# Mutating an antibody Fv against an HTH domain protein

Target, an HTH domain protein from the Terrabacteria group: MNVGLNKTEKKVIELLIENPSMTSIELSEKIGVTKRTIERAFKSLQEKEMIERIGSKRDVNWIVAR

Starting Fv, numbered sequentially along each chain: VH: QVQLQQSGPELVRPGVSVKISCKGSGYTFTYHSMHWVKQSHAKSLEWIGVFIIQEDKANYNQKFKGRATMTVDKSSSTAYMELARLTSEDSAIYYCARKVLSGTGGSGMGYWGQGTSVTVSS VL: DIVLTQSPASLAVSLGQRATISCRASESLYLDGENYLNWFQQKPGQPPKLLISAASYLKSGVPARFIGSGSGTDFSLNIHPVEEDDTAMYFCQQEVELPYTFGGGTKLEIK

Co-folded model of the target and the binder:
Amino acid sequence: MNVGLNKTEKKVIELLIENPSMTSIELSEKIGVTKRTIERAFKSLQEKEMIERIGSKRDVNWIVAR
Amino acid sequence: QVQLQQSGPELVRPGVSVKISCKGSGYTFTYHSMHWVKQSHAKSLEWIGVFIIQEDKANYNQKFKGRATMTVDKSSSTAYMELARLTSEDSAIYYCARKVLSGTGGSGMGYWGQGTSVTVSS
Amino acid sequence: DIVLTQSPASLAVSLGQRATISCRASESLYLDGENYLNWFQQKPGQPPKLLISAASYLKSGVPARFIGSGSGTDFSLNIHPVEEDDTAMYFCQQEVELPYTFGGGTKLEIK
Repeated sequence: MNVGLNKTEKKVIELLIENPSMTSIELSEKIGVTKRTIERAFKSLQEKEMIERIGSKRDVNWIVAR
Repeated sequence: QVQLQQSGPELVRPGVSVKISCKGSGYTFTYHSMHWVKQSHAKSLEWIGVFIIQEDKANYNQKFKGRATMTVDKSSSTAYMELARLTSEDSAIYYCARKVLSGTGGSGMGYWGQGTSVTVSS
Repeated sequence: DIVLTQSPASLAVSLGQRATISCRASESLYLDGENYLNWFQQKPGQPPKLLISAASYLKSGVPARFIGSGSGTDFSLNIHPVEEDDTAMYFCQQEVELPYTFGGGTKLEIK
């Protein structure tokens, strides 16, 4: 559900659905934004209960609400 | 209102298994994961694992792997945790928990079941 | 596993004064701009109650006198002014690495 999401947030959701193990660096490279912009998107999406982080620093699994 | 309702207390003998249920209501069950936590005394909290409902997949704390089995029944919005080959060391309160966001980035376990007391006695 | 060391193990604080609880992690809890450190309060016969997530973010409905701070490996929970209702166990917890782990707990009593 993409209601109330900005362009970066929508792209992050789409990419995490395809690969729930993408890192902030990989997302920043794929989307073409700074790592800080991805970090802000993670914060916003977690606040909106759209994603949940489960895992370790090197091995993450994002749960995406659908 | 998010609620997690757990099954009642268990008094069992060593060597048997116990299966604890946790029924979630007031939210979309499959959009979240379910965590399980053991508290053997006031200062001892241990994470058992998490079940990722969308992927039908469990991640276990190695300490409990091979003895704990987490499952879900999506149709009844109920998570289960079964612990096998019980010893006196397994006497504890067992909680299910769901994460919540606290207004800004990051999240934590903000919704908890009432706890299920398991007593293992010979 | 990441070890969380809380200190002190217990403390007694006069009504209206400040309580400070420390949590030190064996590894950094910082990842992608966030510190994955939570604080819980637990009263007898109740499940833990989440007070603070991401080191310093207060859960809705938690009084502003609960202040979480710190980054990386060193974190604290300050309660000021302390009220009678604050008598409880307090735990830190990390969610940066599996298995998730809890601190050993701090018992707070109000004199």

All structures and binding effects described here were computed, and none were measured.

## Heavy CDR2 and the CDR3 loops

Round 1 changed heavy Ile52 to Phe. The isoleucine had packed against target Ile54, Asn61 and Ile63. Relative to the starting design, predicted affinity was sharply lowered. The complex could not be modelled with confidence, so no new contacts could be read, but the ring may have been too bulky for this spot. The mutation was dropped.

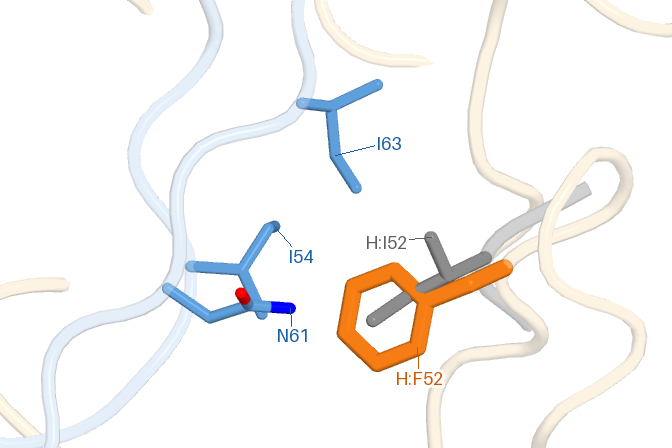
Heavy Ile52 to Phe beside target Ile54, Asn61 and Ile63, with the old side chain gray, the new one orange and target residues blue. Only one of the repeated predictions is pictured each time, with dashes for its possible hydrogen bonds; the text goes by what most predictions agree on, which may be fewer bonds.

Round 2 paired heavy Leu101 to Phe with light Tyr100 to Phe. The leucine had rested on target Gln46 through Glu49, and the tyrosine had hydrogen-bonded to the backbone of target Gly55. According to the model, the pair likely diminished binding greatly. Heavy Phe101 shifted toward target Lys43, and light Phe100, lacking a hydroxyl, made no lasting contact. Hydrogen bonds elsewhere also rearranged. Either mutation could have been responsible, and neither was kept.

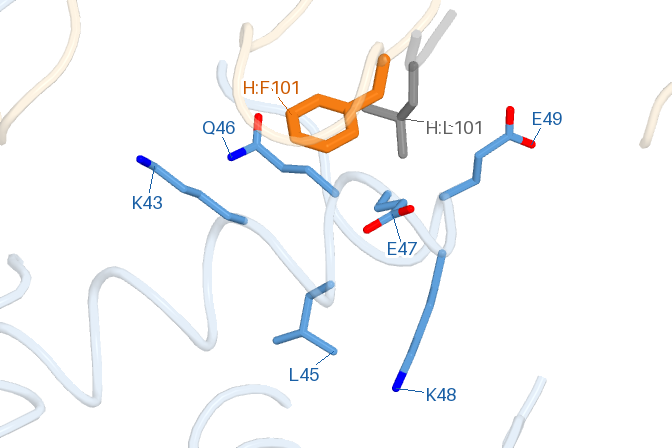
Heavy Leu101 to Phe with target Lys43 and Leu45 through Glu49.

Round 3 combined heavy Thr104 to Val, light Ser28 to Val and light Tyr100 to Leu. Thr104 had grazed target Lys43 and Glu47, Ser28 had bonded through its backbone to target Lys57, and Tyr100 to target Gly55. With these in place, predicted binding fell, and the set was discarded. Light Val28 preserved the backbone bond, while heavy Val104 and light Leu100 had no stable partners. The missing tyrosine hydroxyl, shared with round 2, was a plausible but unisolated cause.

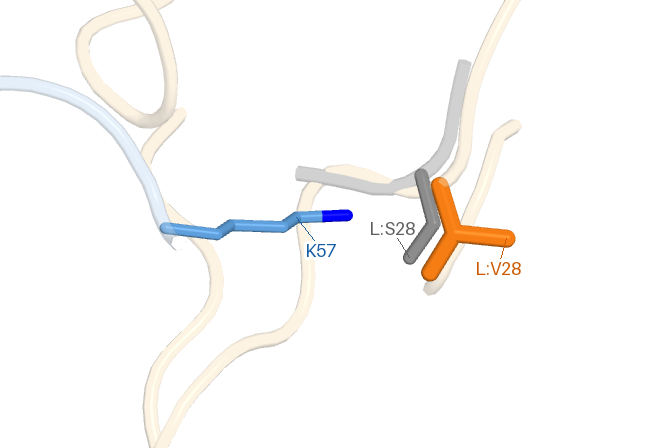
Light Ser28 to Val next to target Lys57.

Round 4 changed heavy Lys99 to Asn. The lysine had packed on target Glu52 and hydrogen-bonded to the backbone of target Arg53. Predicted affinity was raised, making this the best design so far. Asn99 both packed on and hydrogen-bonded to Glu52. Heavy Leu101 gained packing on target Ile51 and a backbone bond to Glu52, and heavy Lys57 formed a salt bridge with target Asp59, although heavy Ser33 and Glu55 lost their hydrogen bonds. The shorter side chain probably let the loop settle against the target's strand.

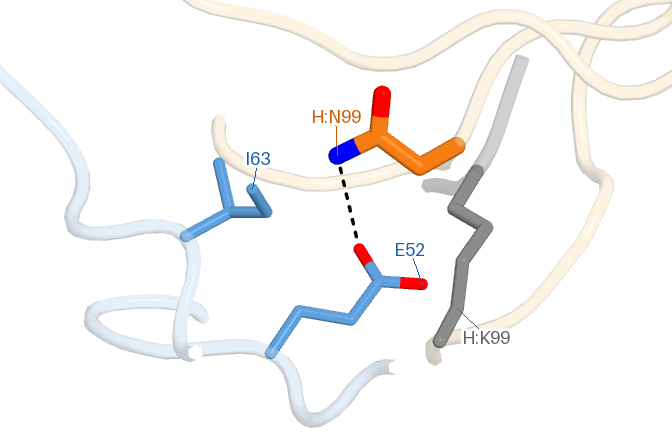
Heavy Lys99 to Asn near target Glu52 and Ile63, with the old binder overlaid on the new pose.

## Light CDR1 and the heavy loops

Round 5 made heavy Gln54 to Arg and light Leu31 to Phe. The glutamine had only brushed target Arg66, and the leucine had packed on target Lys57. The model indicated that binding was likely enhanced, and both were carried forward. Phe31 stayed on Lys57, and light Glu97 gained packing there too. A ring may cover the lysine's hydrocarbon stem well. Arg54 sat near the like charge of Arg66, which offered no obvious benefit, but the two effects were not separated.

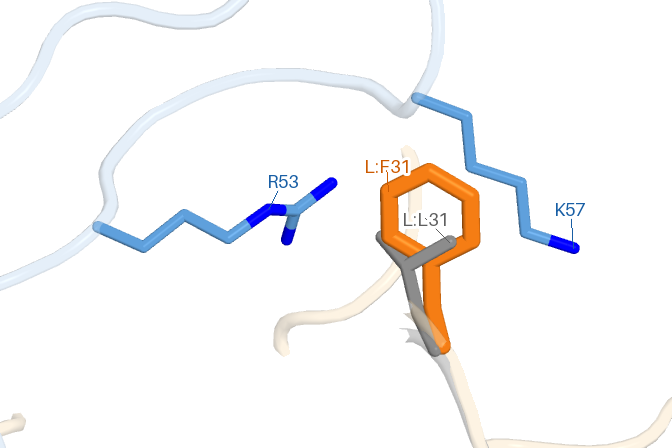
Light Leu31 to Phe with target Arg53 and Lys57.

Round 6 tried heavy Gly105 to Asn with light Tyr36 to Asp. The glycine backbone had bonded to target Glu49, while the tyrosine had hydrogen-bonded to target Gln46 and packed on target Arg53. With this pair, computed binding dropped. The Fv adopted a different pose, with both new residues against target Lys57. Losing either the glycine's flexibility or the tyrosine's reach might have unseated it. Neither mutation was retained.

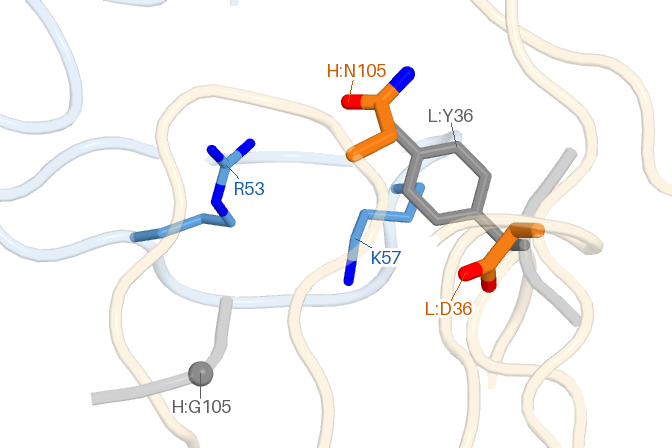
Light Tyr36 to Asp and heavy Gly105 to Asn with target Arg53 and Lys57, the old binder overlaid on the new pose.

Round 7 changed heavy Arg54 to Gly, Leu101 to Met and Ser102 to Arg. Arg54 had lain near target Arg66, Leu101 had covered target Glu49 through Glu52 and Ile63 through Ala65, and Ser102 had skimmed Glu49 and Ala65. Against the best design so far, predicted affinity was neither raised nor lowered, so none was adopted. Gly54 made no steady contact, Met101 retained much of the leucine's packing, and Arg102 bonded to Glu49 through its backbone. A flexible aliphatic residue seemed tolerable at 101, though opposing effects could have cancelled.

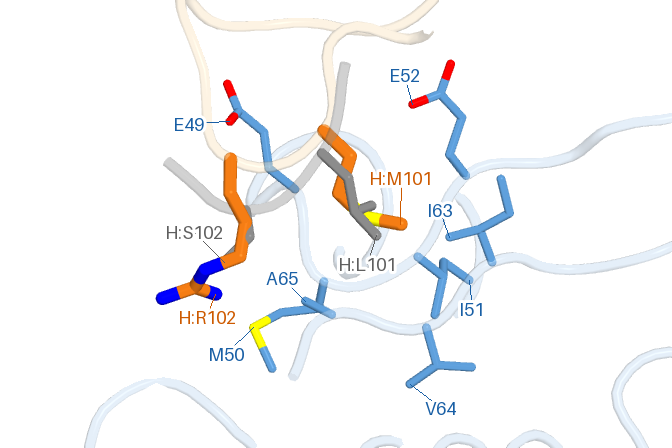
Heavy Leu101 to Met and Ser102 to Arg with target Glu49 through Glu52 and Ile63 through Ala65.

Round 8 brought together heavy Ser102 to Gly, heavy Thr104 to Ser and light Glu34 to Val. Both heavy residues had been marginal contacts of target Glu49, and Glu34 had formed a salt bridge with target Lys43. By the model's account, binding likely improved, and this became the best design so far. Gly102 and Ser104 remained marginal, Val34 packed on Lys43, and heavy Arg54 gained packing on target Arg66. The salt bridge was apparently dispensable, perhaps because exposed ion pairs contribute little, but no single mutation could be credited.

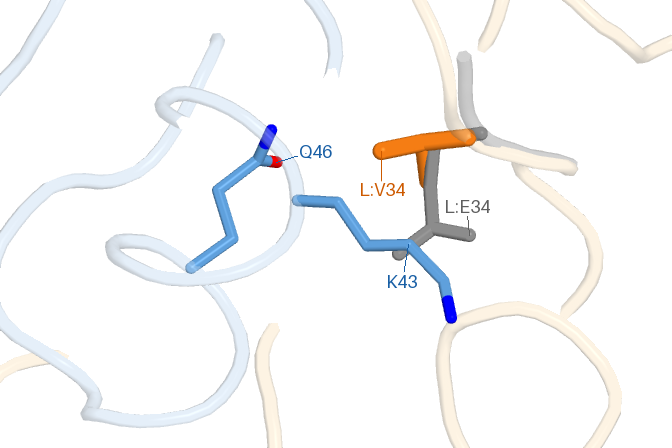
Light Glu34 to Val beside target Lys43 and Gln46.

## Heavy CDR3, heavy CDR1 and light CDR2

Round 9 changed heavy Leu101, which spanned target Glu49 through Glu52 and Ile63 through Ala65, to Tyr. With tyrosine there, modelled binding fell, so leucine stayed. Tyr101 kept the backbone bond to Glu52 but packed only on Ala65. The rigid ring probably could not nestle where leucine and methionine had, a reading also compatible with round 2.

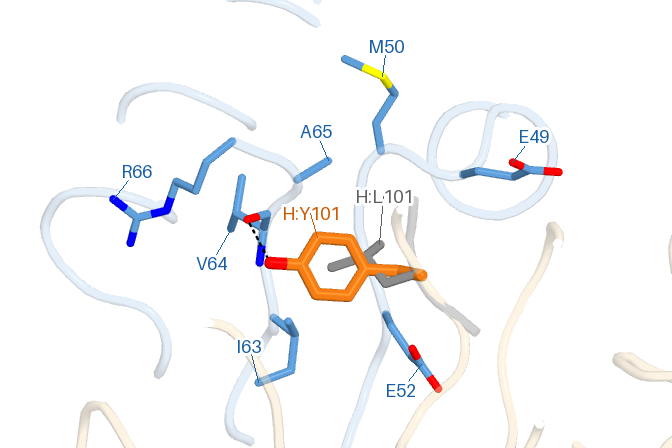
Heavy Leu101 to Tyr with target Glu49, Met50, Glu52 and Ile63 through Arg66.

Round 10 changed heavy Tyr31, which had leaned on target Arg66, to Met. Predicted affinity was essentially unchanged, and the tyrosine was kept. Met31 made only glancing contact with target Ile63 and Arg66, suggesting that packing here contributed little.

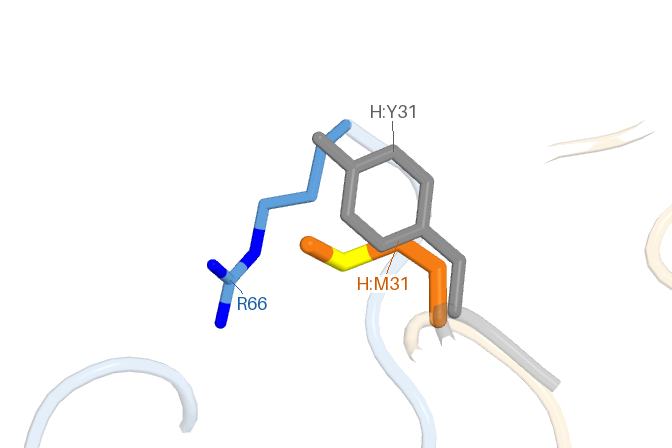
Heavy Tyr31 to Met beside target Arg66.

Round 11 changed light Tyr57 to Phe. The tyrosine had packed on and hydrogen-bonded to target Glu47. From what the model said, this likely had no effect on binding, and it was not adopted. Phe57 kept the packing without the bond, which may have been worth little more than a bond to water.

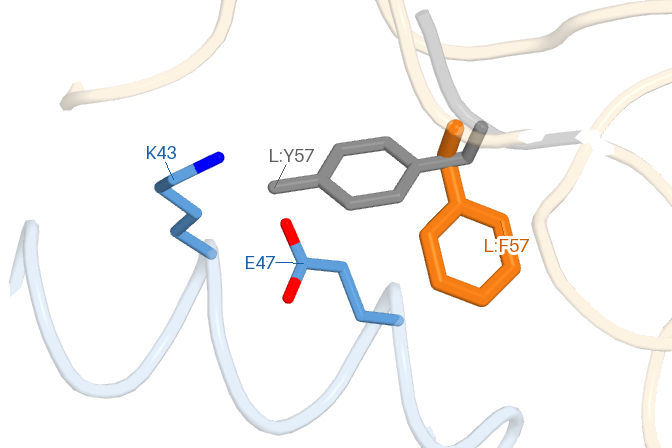
Light Tyr57 to Phe near target Lys43 and Glu47.

Round 12 changed heavy Gly106, whose backbone had bonded to target Glu49, to Tyr. With the ring added, computed binding stayed level, and glycine remained. Tyr106 packed on target Gln46 and Glu47, but the bond to Glu49 disappeared, as did packing by light Tyr36 on Gln46 and heavy Ile52 on target Ile54. Gains and losses appeared to balance.

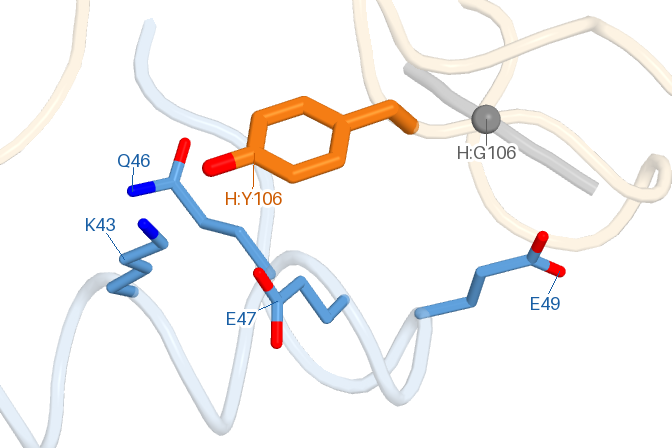
Heavy Gly106 to Tyr with target Lys43, Gln46, Glu47 and Glu49.

## Light CDR1, light CDR3 and the heavy loops

Round 13 paired heavy Gly102 to Ala with light Tyr36 to Gln. The glycine had scarcely reached target Glu49, while the tyrosine had bonded to target Gln46 and packed on both it and target Arg53. Predicted affinity was lowered, and the pair was set aside. Ala102 gained a backbone bond with Glu49. Gln36 kept the hydrogen bond but lost the packing. As in round 6, the ring's absence was a likely cause, though both rounds also replaced a glycine.

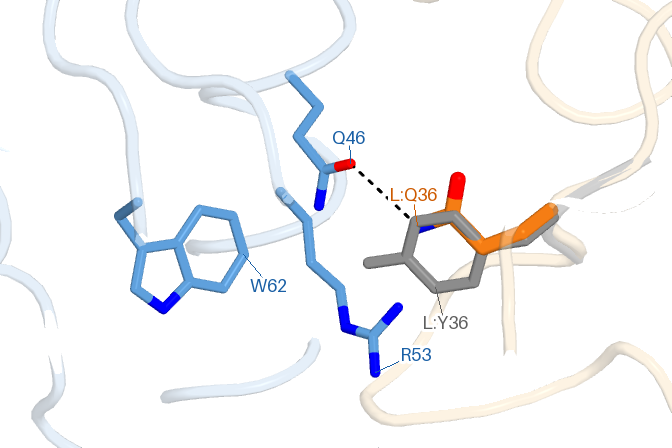
Light Tyr36 to Gln with target Gln46, Arg53 and Trp62.

Round 14 changed light Glu97, which had packed on target Ser56 and Lys57, to Arg. The model suggested that this likely weakened binding, so glutamate stayed. Arg97 touched only Ser56, and light Tyr36 lost its packing on target Gln46. A positive charge was probably unwelcome beside Lys57.

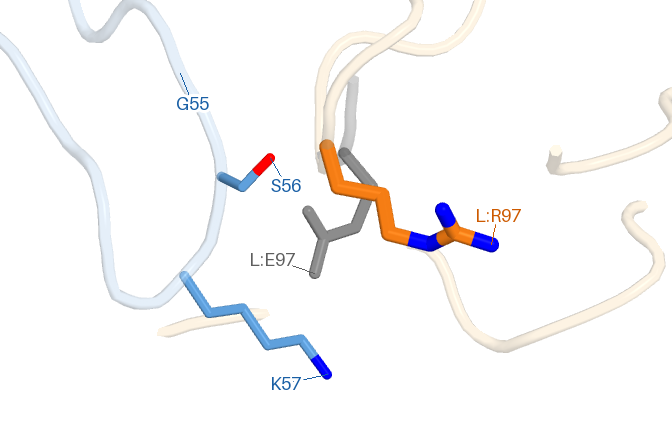
Light Glu97 to Arg with target Gly55, Ser56 and Lys57.

Round 15 changed heavy Tyr31 to Phe, Ser104 to Tyr and Gly108 to Asp. Tyr31 had packed on target Arg66, Ser104 had grazed target Glu49, and the Gly108 backbone had bonded to target Glu52. With all three, predicted binding fell, and they were dropped. Phe31 still packed on Arg66, but neither Tyr104 nor Asp108 held a contact. Asp108 was the likeliest cause, since it lost the backbone bond and added negative charge near Glu52, but it was not tested alone.

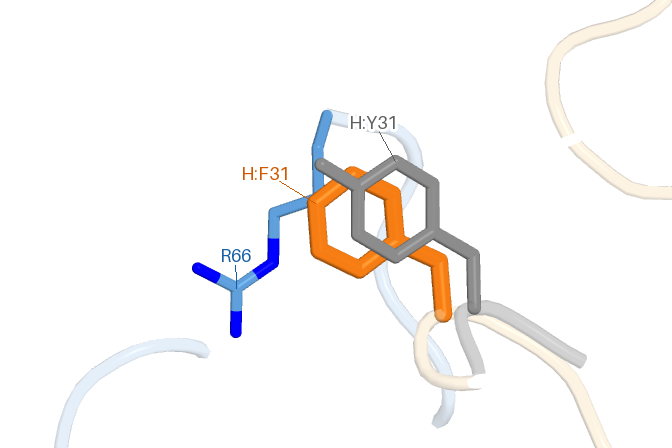
Heavy Tyr31 to Phe next to target Arg66.

## The resulting interface

The best design overall came from round 8. It carried heavy Gln54 to Arg, Lys99 to Asn, Ser102 to Gly and Thr104 to Ser, plus light Leu31 to Phe and Glu34 to Val. Its interface was modelled confidently, and its predicted binding was far better than the starting design's.

Final Fv: VH: QVQLQQSGPELVRPGVSVKISCKGSGYTFTYHSMHWVKQSHAKSLEWIGVFIIREDKANYNQKFKGRATMTVDKSSSTAYMELARLTSEDSAIYYCARNVLGGSGGSGMGYWGQGTSVTVSS VL: DIVLTQSPASLAVSLGQRATISCRASESLYFDGVNYLNWFQQKPGQPPKLLISAASYLKSGVPARFIGSGSGTDFSLNIHPVEEDDTAMYFCQQEVELPYTFGGGTKLEIK

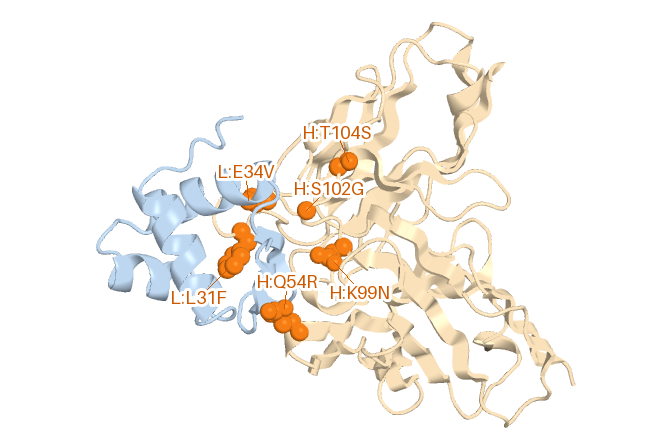
The final complex, with the target pale blue, the binder pale orange and side chains that differ from the start shown as orange spheres.

Along the target's strands, the predictions favored compact side chains on the heavy chain: Asn99 bonding to target Glu52, aliphatic Leu101 between target Ile51 and Ile63, and Ile52 against target Ile54. A glycine-rich heavy CDR3 offered backbone bonds to target Glu49 and Glu52.

On the light chain, they favored Glu97 over arginine beside target Lys57. Support from combined mutations only pointed to Tyr36 on target Gln46 and Arg53, the Tyr100 hydroxyl at target Gly55, and nonpolar Phe31 and Val34 against target Lys57 and Lys43. Heavy position 31 and the hydroxyl of light Tyr57 appeared forgiving.

The predictions argued against aromatic rings at heavy 52 and 101, positive charge at light 97 and, less certainly, an acid at heavy 108.